The target is an SRPBCC family protein from a Solirubrobacterales bacterium.

Target sequence: MGPVFTEVDVDAPREEIFEYLMDFDTRPFLYGDSVEKFRLLRLDSRGIGAGARWQFKRKKAWADSAITSAEKPRRISERGVTGRYNKTATGTEWEMEESSTGVTKVRISYWTVPTGLAKMLDRMTGGAGWHRRRLNKAGQRLRDAVESGREEKVDVPVAGGNRHATGVA

Starting minibinder: MNFEDYVLNPEQEAEMEEYVELIEKKLLGNGKVSEEDKKELLAYFKPLGTTLGDIAADMVTVVYEDRKDQ

Predicted structure:
Amino acid sequence: MGPVFTEVDVDAPREEIFEYLMDFDTRPFLYGDSVEKFRLLRLDSRGIGAGARWQFKRKKAWADSAITSAEKPRRISERGVTGRYNKTATGTEWEMEESSTGVTKVRISYWTVPTGLAKMLDRMTGGAGWHRRRLNKAGQRLRDAVESGREEKVDVPVAGGNRHATGVA
Amino acid sequence: MNFEDYVLNPEQEAEMEEYVELIEKKLLGNGKVSEEDKKELLAYFKPLGTTLGDIAADMVTVVYEDRKDQ
């Protein structure tokens, strides 16, 4: 599926938006009611290797996603798995480009990489529109959070309780 | 059915491509999906008595359920 994308202008420098997005604690707010059962995969929610698990409201599809690379202040790349059986490769990309002094254009992209028969089925299913609307809402919430100076940190449950996620590099 | 793990050989891929094109044409070709079109496709695929025919029937059901609320 996809890629689908949205763009939003945020009245803030790229560095501020980058630092906001490097913390996975922000995702429950950005994704809002589009996701359920949100859990951090490790106690430290910030940086490369930080990630979460959640369930999309659409078809109750699971998703695991983590920051796999970043180029400060321009780009944050998330990779993971999604789908009914939690095996479909997926990606999310956050790109920050200065559009004018003190204003950043943020592009959010989302895609999945189906395999086998799922590739043929993906041609016929309409999830792209739902995900595009989800990204539009996330972009608006990102703009609102950064421009208000409001820190949207909430207590987010961590998979496995108080332990570090296995395999943190 | 877990469609992601099902691997086809080239002949099976060609056969499934024909079935997928038929589903696209008959179920999706009129904008909104209809239960009548779903029933017609199932009445075509189920009697084939083949694994690929059964897979195509499952695809019809999945696509109908995905699209009926859009």
């Amino acid at each position: 599926m996809g890629p689908v994308f949205t763009e939003v202008d945020v009245d803030a420098p790229r560095e501020e938006i980058f630092e906001y997005l490097m913390d996975f604690d922000t995702r429950p707010f950005l994704y809002g009611d589009s996701v359920e059962k949100f859990r951090l995969l490790r106690l430290d929610s910030r940086g490369i290797g930080a990630g979460a698990r959640w369930q999309f409201k659409r078809k109750k599809a699971w998703a695991d996603s983590a920051i796999t690379s970043a180029e400060k202040p321009r780009r944050i790349s998330e990779r993971g798995v999604t789908g009914r059986y939690n095996k479909t490769a997926t990606g999310t990309e956050w790109e920050m480009e200065e559009s004018s002094t003190g204003v950043t254009k943020v592009r959010i992209s989302y895609w999945t990489v189906p395999t086998g028969l799922a590739k043929m089925l993906d041609r016929m299913t309409g999830g792209a529109g739902w995900h595009r609307r989800r990204l539009n809402k996330a972009g608006q919430r990102l703009r609102d959070a950064v421009e208000s100076g409001r820190e949207e940190k909430v207590d987010v449950p961590v998979a496995g309780g108080n332990r570090h996620a296995t395999g943190v590099a | 059915m877990n469609f992601e793990d099902y691997v086809l050989n080239p002949e099976q891929e060609a056969e499934m491509e024909e079935y997928v094109e038929l589903i696209e044409k008959k179920l999706l070709g009129n904008g909104k999906v209809s239960e009548e079109d779903k029933k017609e496709l199932l009445a075509y695929f189920k009697p084939l008595g083949t694994t690929l025919g059964d897979i195509a029937a499952d695809m019809v059901t999945v696509v109908y359920e995905d699209r009926k609320d859009q």

Nothing was measured in a lab; every structure and every verdict on an edit is a computer prediction.

## Variant 1

N2I+F3V+V20L ranked lower than the starting design, the first incumbent. In the binder's N-terminal loop, Asn2 had rested on the target's Tyr85, while Phe3 lay against target Leu117, Ala118 and Leu121. Val20, on binder helix 1, had touched the target's Met120 and Met124. The variant could not be placed reliably, so its new contacts are unknown.

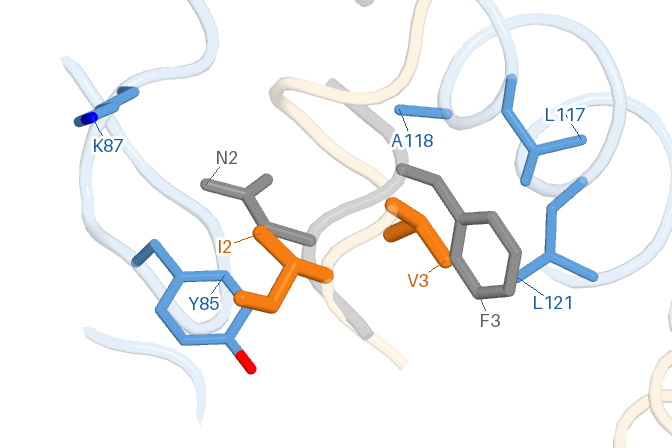
F3V and N2I near target Tyr85, Leu117, Ala118 and Leu121, with old side chains gray, new ones orange and target residues blue. In every panel, a dashed line is a polar contact in that particular model; the text goes by what most predictions agree on, which may be fewer bonds.

## Variant 2

V20Q+I23D+Q70F gave a large predicted loss. Binder Val20 and Ile23 had both leaned on the target's Met124, whereas the C-terminal Gln70 had no lasting partner. No trustworthy pose emerged. A plausible cause is that an amide and a carboxylate must give up water to sit beside a methionine, which offers little in return.

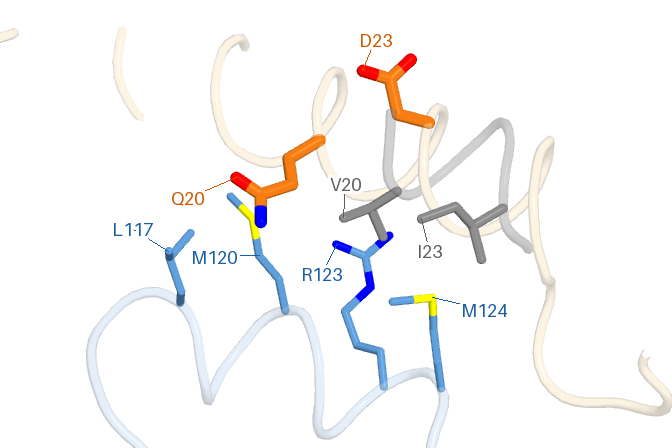
V20Q and I23D laid onto the incumbent's pose, near target Met120, Arg123 and Met124.

## Variant 3

With E4Q+V63I+R67I, the modelled interaction got weaker. Binder Gln4 kept the glutamate's hydrogen bonds to target Thr88 and Thr115. On helix 3, Ile63 reached the target's Leu121 as well as Met124, but Ile67 could not replace the arginine's hydrogen bond to the Met124 backbone. The binder's Val20 and Ile23 also came off Met124, and its Val62 off Leu121, so extra bulk at 63 may have disturbed the surrounding fit.

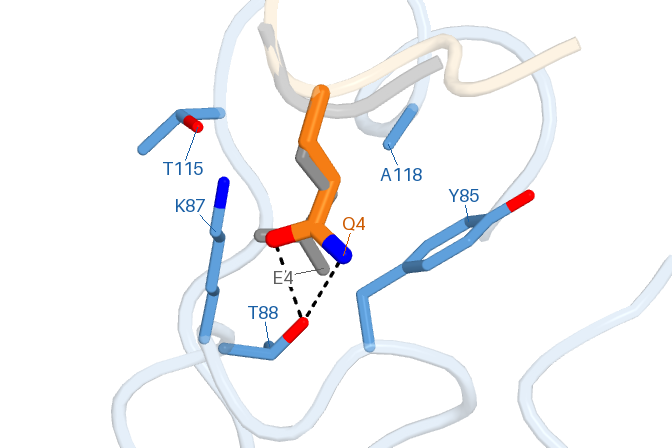
E4Q with target Tyr85, Lys87, Thr88, Thr115 and Ala118.

## Variant 4

F3L+L8E+V20L was predicted to bind worse. Binder Leu20 still touched both target methionines, but Glu8 gave up the leucine's contact with target Leu117. Leu3 kept Leu117, left Ala118 and Leu121, and moved its backbone hydrogen bond from Ala118 to Tyr85. The pose shifted, bringing binder Val7 and Glu13 onto Leu117 while breaking the salt bridge from binder Asp5 to target Lys87. The loop's hydrophobic residues may help hold it in register.

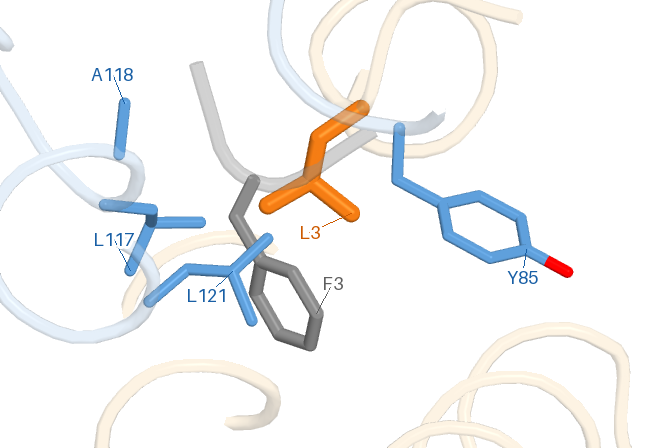
F3L with target Tyr85, Leu117, Ala118 and Leu121.

## Variant 5

By the model, V63Y+D66R+Q70L was far less likely to bind. Binder Asp66 had formed salt bridges with the target's Arg58 and Lys59, so an arginine there would face two like charges. Tyrosine also needs much more room than Val63 occupied against target Met124. Both explanations are inferences, since the variant had no dependable pose.

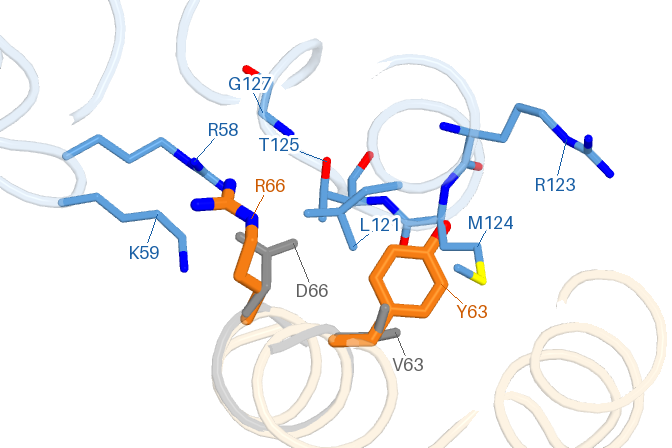
D66R and V63Y laid onto the incumbent's pose, near target Arg58, Lys59, Leu121 and Met124.

## Variant 6

V20Q+M59L+D66L ranked far lower. It again put a polar group opposite the target's methionines and removed the binder's salt bridges at 66. It also replaced Met59, a flexible helix 3 side chain lying on target Leu117 and Leu121, with a branched one that might fit less easily. The placement was too uncertain to show which mattered.

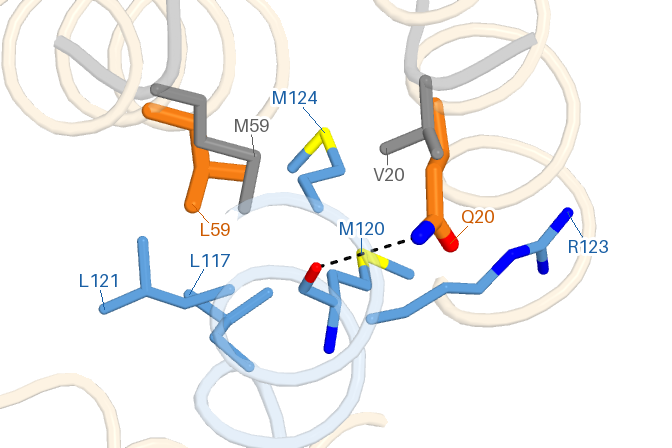
V20Q and M59L with target Leu117, Met120, Leu121 and Met124.

## Variant 7

N2E+F3M+Q70E left predicted binding about unchanged, and the starting design stayed on. Binder Glu2 rested on target Tyr85 as the asparagine had, and Glu70, like the glutamine, found no regular partner. Met3 kept only Leu121 among the phenylalanine's target contacts, suggesting that the aromatic ring was dispensable in this setting.

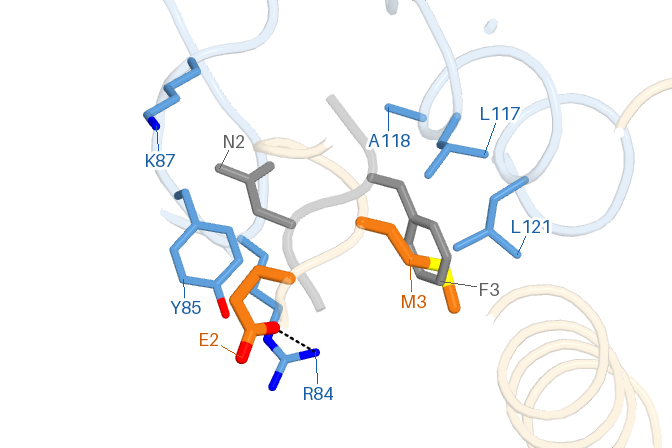
F3M and N2E near target Tyr85, Leu117, Ala118 and Leu121.

## Variant 8

F3V+E24Q+R67E produced a predicted loss. The shorter binder Val3 touched target Leu117 and Ala118 but no longer reached Leu121. Gln24, on helix 1, stayed on target Met124 without the glutamate's salt bridge to Arg123. Glu67 traded the hydrogen bond to the Met124 backbone for a salt bridge with target Arg58, and that new pair apparently did not cover the losses.

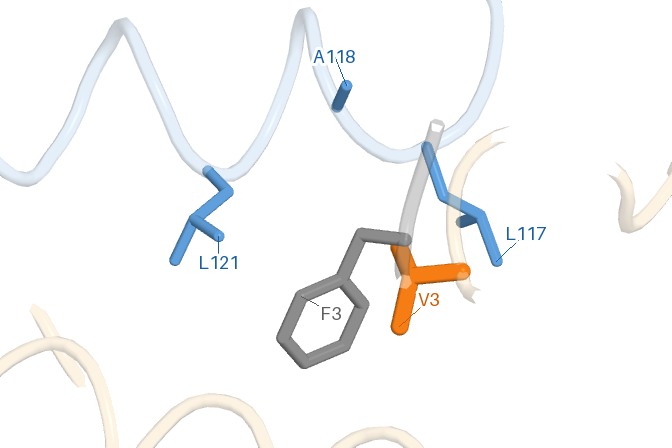
F3V with target Leu117, Ala118 and Leu121.

## Variant 9

L28K+D66V+Q70D brought a predicted gain and became the incumbent. Binder Val66 gave up the aspartate's salt bridges but remained against target Lys59 and Thr125, while Asp70 took over the pairing with Arg58. Binder Arg67 also settled onto Thr125. Lys28 lost the leucine's contact with target Met124, and binder Glu24 came off it too. The benefit may lie in giving hydrophobic packing to position 66 and charge pairing to the chain end, though no edit was tested alone.

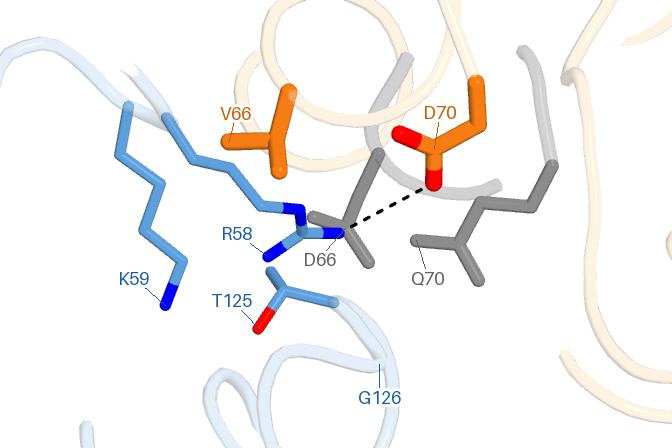
D66V and Q70D with target Arg58, Lys59, Thr125 and Gly126.

## Variant 10

E4D+E17D+V66M ranked lower than the new incumbent. One methylene shorter than glutamate, binder Asp4 lost the hydrogen bond to target Thr88 and the contact with Lys87. Asp17, on helix 1, preserved the salt bridge to target Arg123, and Met66 kept the valine's partners. Reduced reach at position 4 was the most visible cost, though not a proven cause.

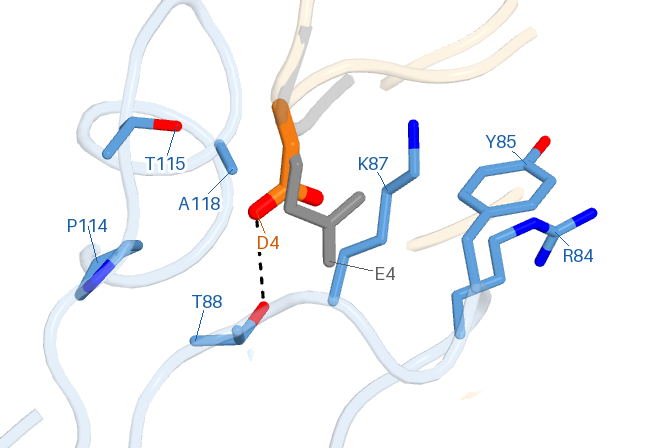
E4D with target Lys87, Thr88, Thr115 and Ala118.

## Variant 11

N2Q+E24M+V62I strengthened the modelled interaction, and all three edits were carried forward. Binder Met24 exchanged the salt bridge with target Arg123 for nonpolar contact with Met124. Ile62, on helix 3, kept target Leu121 and also reached Arg84, while Gln2 stayed on Tyr85. Binder Glu4 and Glu17 picked up target Tyr85 and Met120 respectively, although Phe3 lost its backbone hydrogen bonds. Fuller hydrophobic coverage of the target helix probably outweighed the lost polar links.

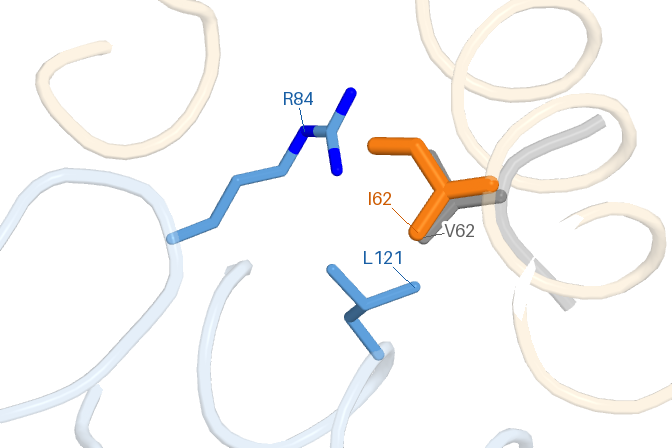
V62I with target Arg84 and Leu121.

## Variant 12

Q2N+V7I+K28L was predicted to bind better and took over as incumbent. Two edits restored starting residues: binder Asn2 still lay on target Tyr85, and Leu28 recovered the Met124 contact that lysine lacked. Ile7, like the valine before it, had no consistent target contact. The restored leucine is the simplest explanation, and the gain came despite binder Arg67 now sitting near the like-charged target Arg58.

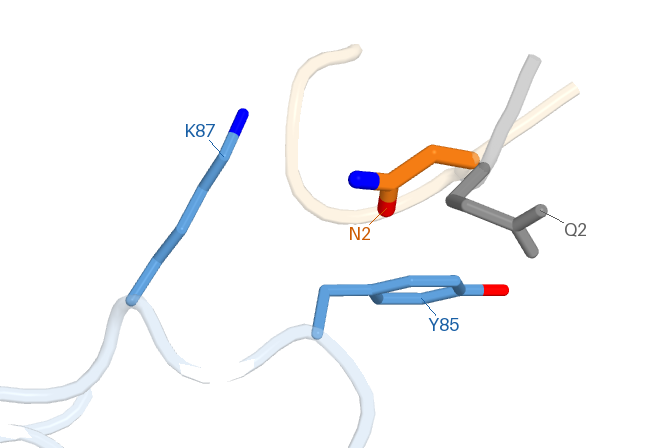
Q2N with target Tyr85 and Lys87.

## Variant 13

F3Q+L8N+V66L caused a large predicted loss. Binder Gln3 left target Leu117 and Leu121 for Asn86, and Asn8 let go of Leu117. The loop's contacts rearranged, with binder Ile7 moving onto Leu117 and both Asn2 and Glu4 leaving target Tyr85. Leu66 added target Arg58 to the valine's partners. Putting two amides where the loop had covered leucines probably did much of the damage.

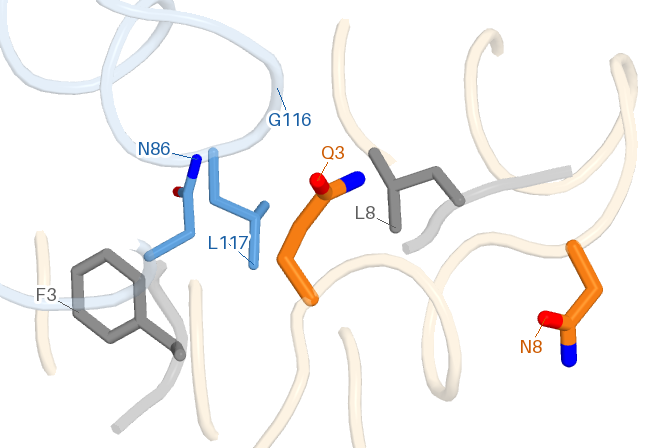
F3Q and L8N near target Asn86, Gly116 and Leu117, with the old binder laid onto the new pose.

## Variant 14

F3M+L8W+I62V made the modelled interaction much weaker. Binder Met3 held target Leu117 but swapped Leu121 for Tyr85. Trp8 still touched Leu117, though binder Tyr6 no longer did, and Val62 kept both of the isoleucine's partners. These modest changes do not fully explain the drop. Since F3M had been tolerated in variant 7, crowding by tryptophan or looser packing at 62 are reasonable suspects.

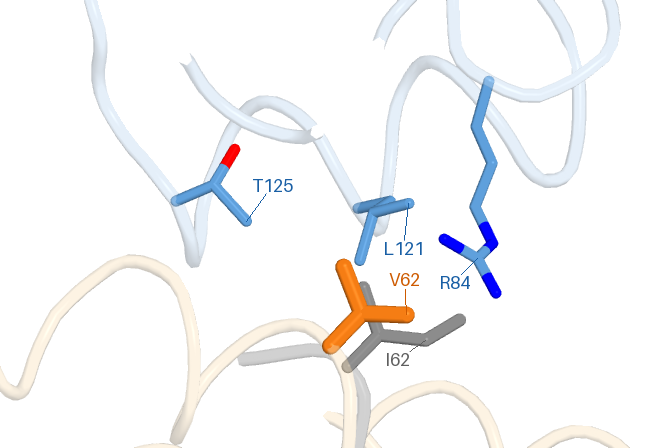
I62V with target Arg84, Leu121 and Thr125.

## Variant 15

F3L+D5N+V66D was less likely to bind, by the model. Binder Asn5 only grazed target Lys87, where aspartate had made a salt bridge. Leu3 left target Leu121 but gained backbone hydrogen bonds to Leu117 and Ala118. Asp66 restored the salt bridges to target Arg58 and Lys59 and hydrogen-bonded to the Gly126 backbone, while binder Arg67 came off Thr125. The added polar links may have repaid too little of the cost of shedding water.

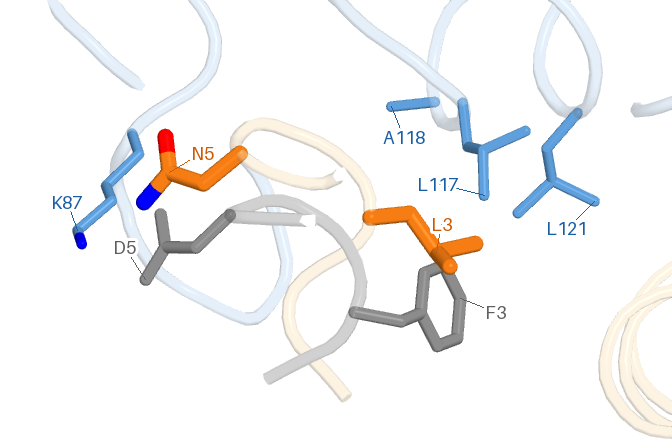
F3L and D5N with target Lys87, Leu117, Ala118 and Leu121.

## Variant 16

E4N+E17Y+V20A ranked lower. Binder Asn4 left target Tyr85 but formed hydrogen bonds with Thr88 and Thr115. On helix 1, Tyr17 only brushed target Met120 and Arg123, losing the glutamate's salt bridge, and the small Ala20 kept Met124 but not Met120. The loop's new bonds seemingly could not offset a poorer grip on the target helix.

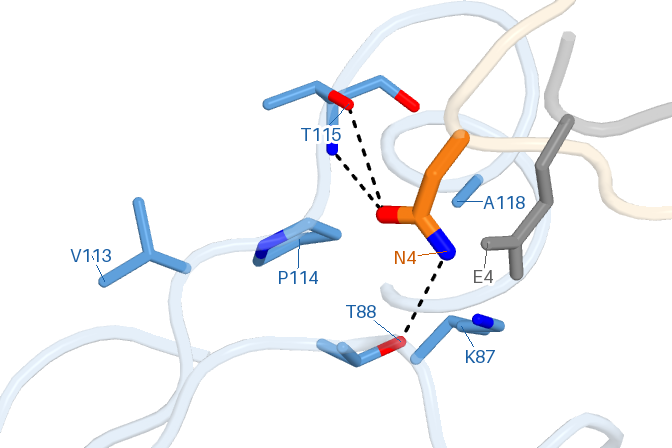
E4N near target Lys87, Thr88, Thr115 and Ala118, with the old binder laid onto the new pose.

## Variant 17

I23Q+M59D+I62V was predicted to bind far worse. Binder Met59 had spanned target Leu117, Leu121 and Met124, with Ile23 also on Met124 and Ile62 on Arg84 and Leu121. The model found no convincing pose. An aspartate in the middle of that hydrophobic patch is a likely culprit, although the polar Gln23 and smaller Val62 could have contributed.

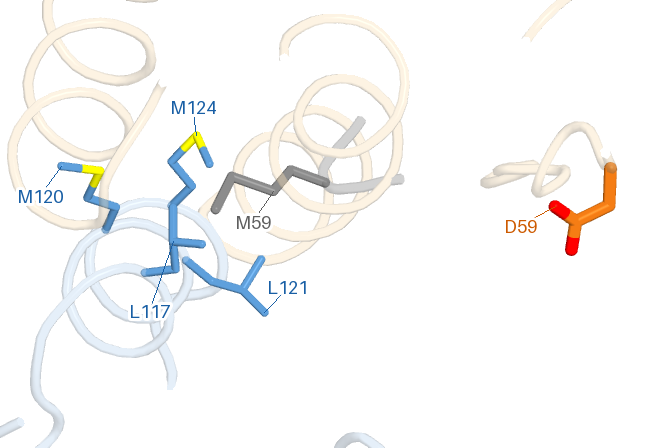
M59D laid onto the incumbent's pose, near target Leu117, Met120, Leu121 and Met124.

## Variant 18

N30G+K46E+P47S gave a large predicted loss. Binder position 30 lies in a loop and positions 46 and 47 in helix 2, and none touched the target consistently before or after. The contacts therefore do not explain the result; an effect on the binder's own fold or charge is possible.

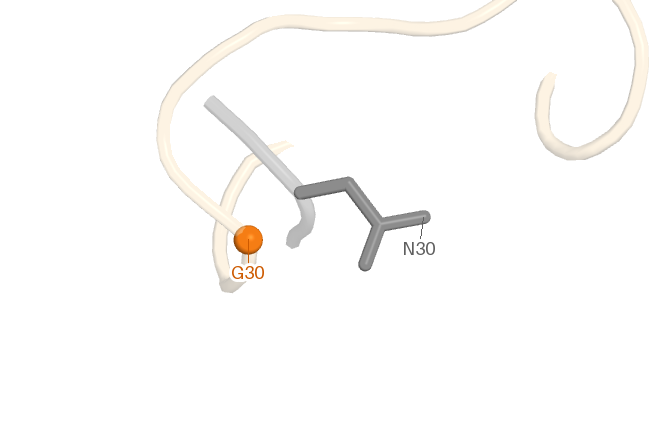
N30G, with no target residue close enough to be drawn.

## Variant 19

With V20W+I62Y+R67Y, the design ranked far lower and had no reliable pose. Binder Val20 had fitted against target Met120 and Met124, and Ile62 against Arg84 and Leu121, so large rings may simply have lacked room. Tyr67 also removed the arginine that had touched target Thr125 and hydrogen-bonded to the Met124 backbone.

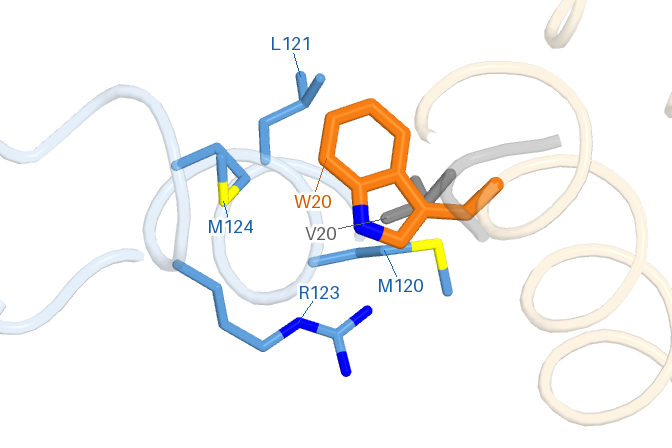
V20W with target Met120, Leu121, Arg123 and Met124.

## What the predictions favor

The best design was variant 12, which differed from the start by V7I+E24M+V62I+D66V+Q70D. It ranked far higher than the start, and its interface was predicted with confidence.

Final sequence: MNFEDYILNPEQEAEMEEYVELIMKKLLGNGKVSEEDKKELLAYFKPLGTTLGDIAADMVTIVYEVRKDD

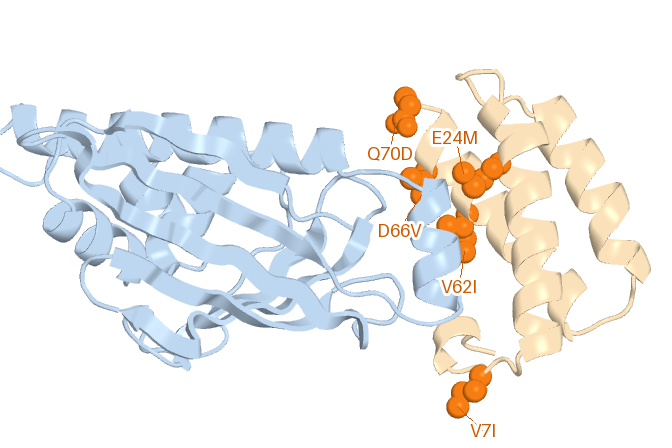
The whole final complex, with the target pale blue, the binder pale orange and side chains that differ from the start as orange spheres.

The predictions favored close hydrophobic coverage of the target's helical Leu117, Met120, Leu121 and Met124. The binder supplied it through Phe3, Tyr6 and Leu8 in the N-terminal loop; Met16, Val20, Ile23, Met24 and Leu28 on helix 1; and Ile55, Met59, Ile62 and Val63 on helix 3. Size seemed to matter too: every variant that replaced Val20 ranked lower, and isoleucine at 62 was part of a predicted gain.

Around that patch, the favored design paired binder Asp5 with target Lys87, Glu17 with Arg123 and Asp70 with Arg58. It kept binder Asn2 and Glu4 beside target Tyr85, placed a compact valine at 66 against Lys59 and Thr125, and used Arg67 to hydrogen-bond to the Met124 backbone.

Because edits always came in groups, advice on any one position is an inference. The predictions argued against polar or charged side chains at binder positions 8, 20, 23 and 59, large aromatics at 8, 20, 62 and 63, and a positive charge at 66. They favored preserving the hydrophobic fit over adding polar bonds, with acidic residues at the rim facing the target's lysine and arginines.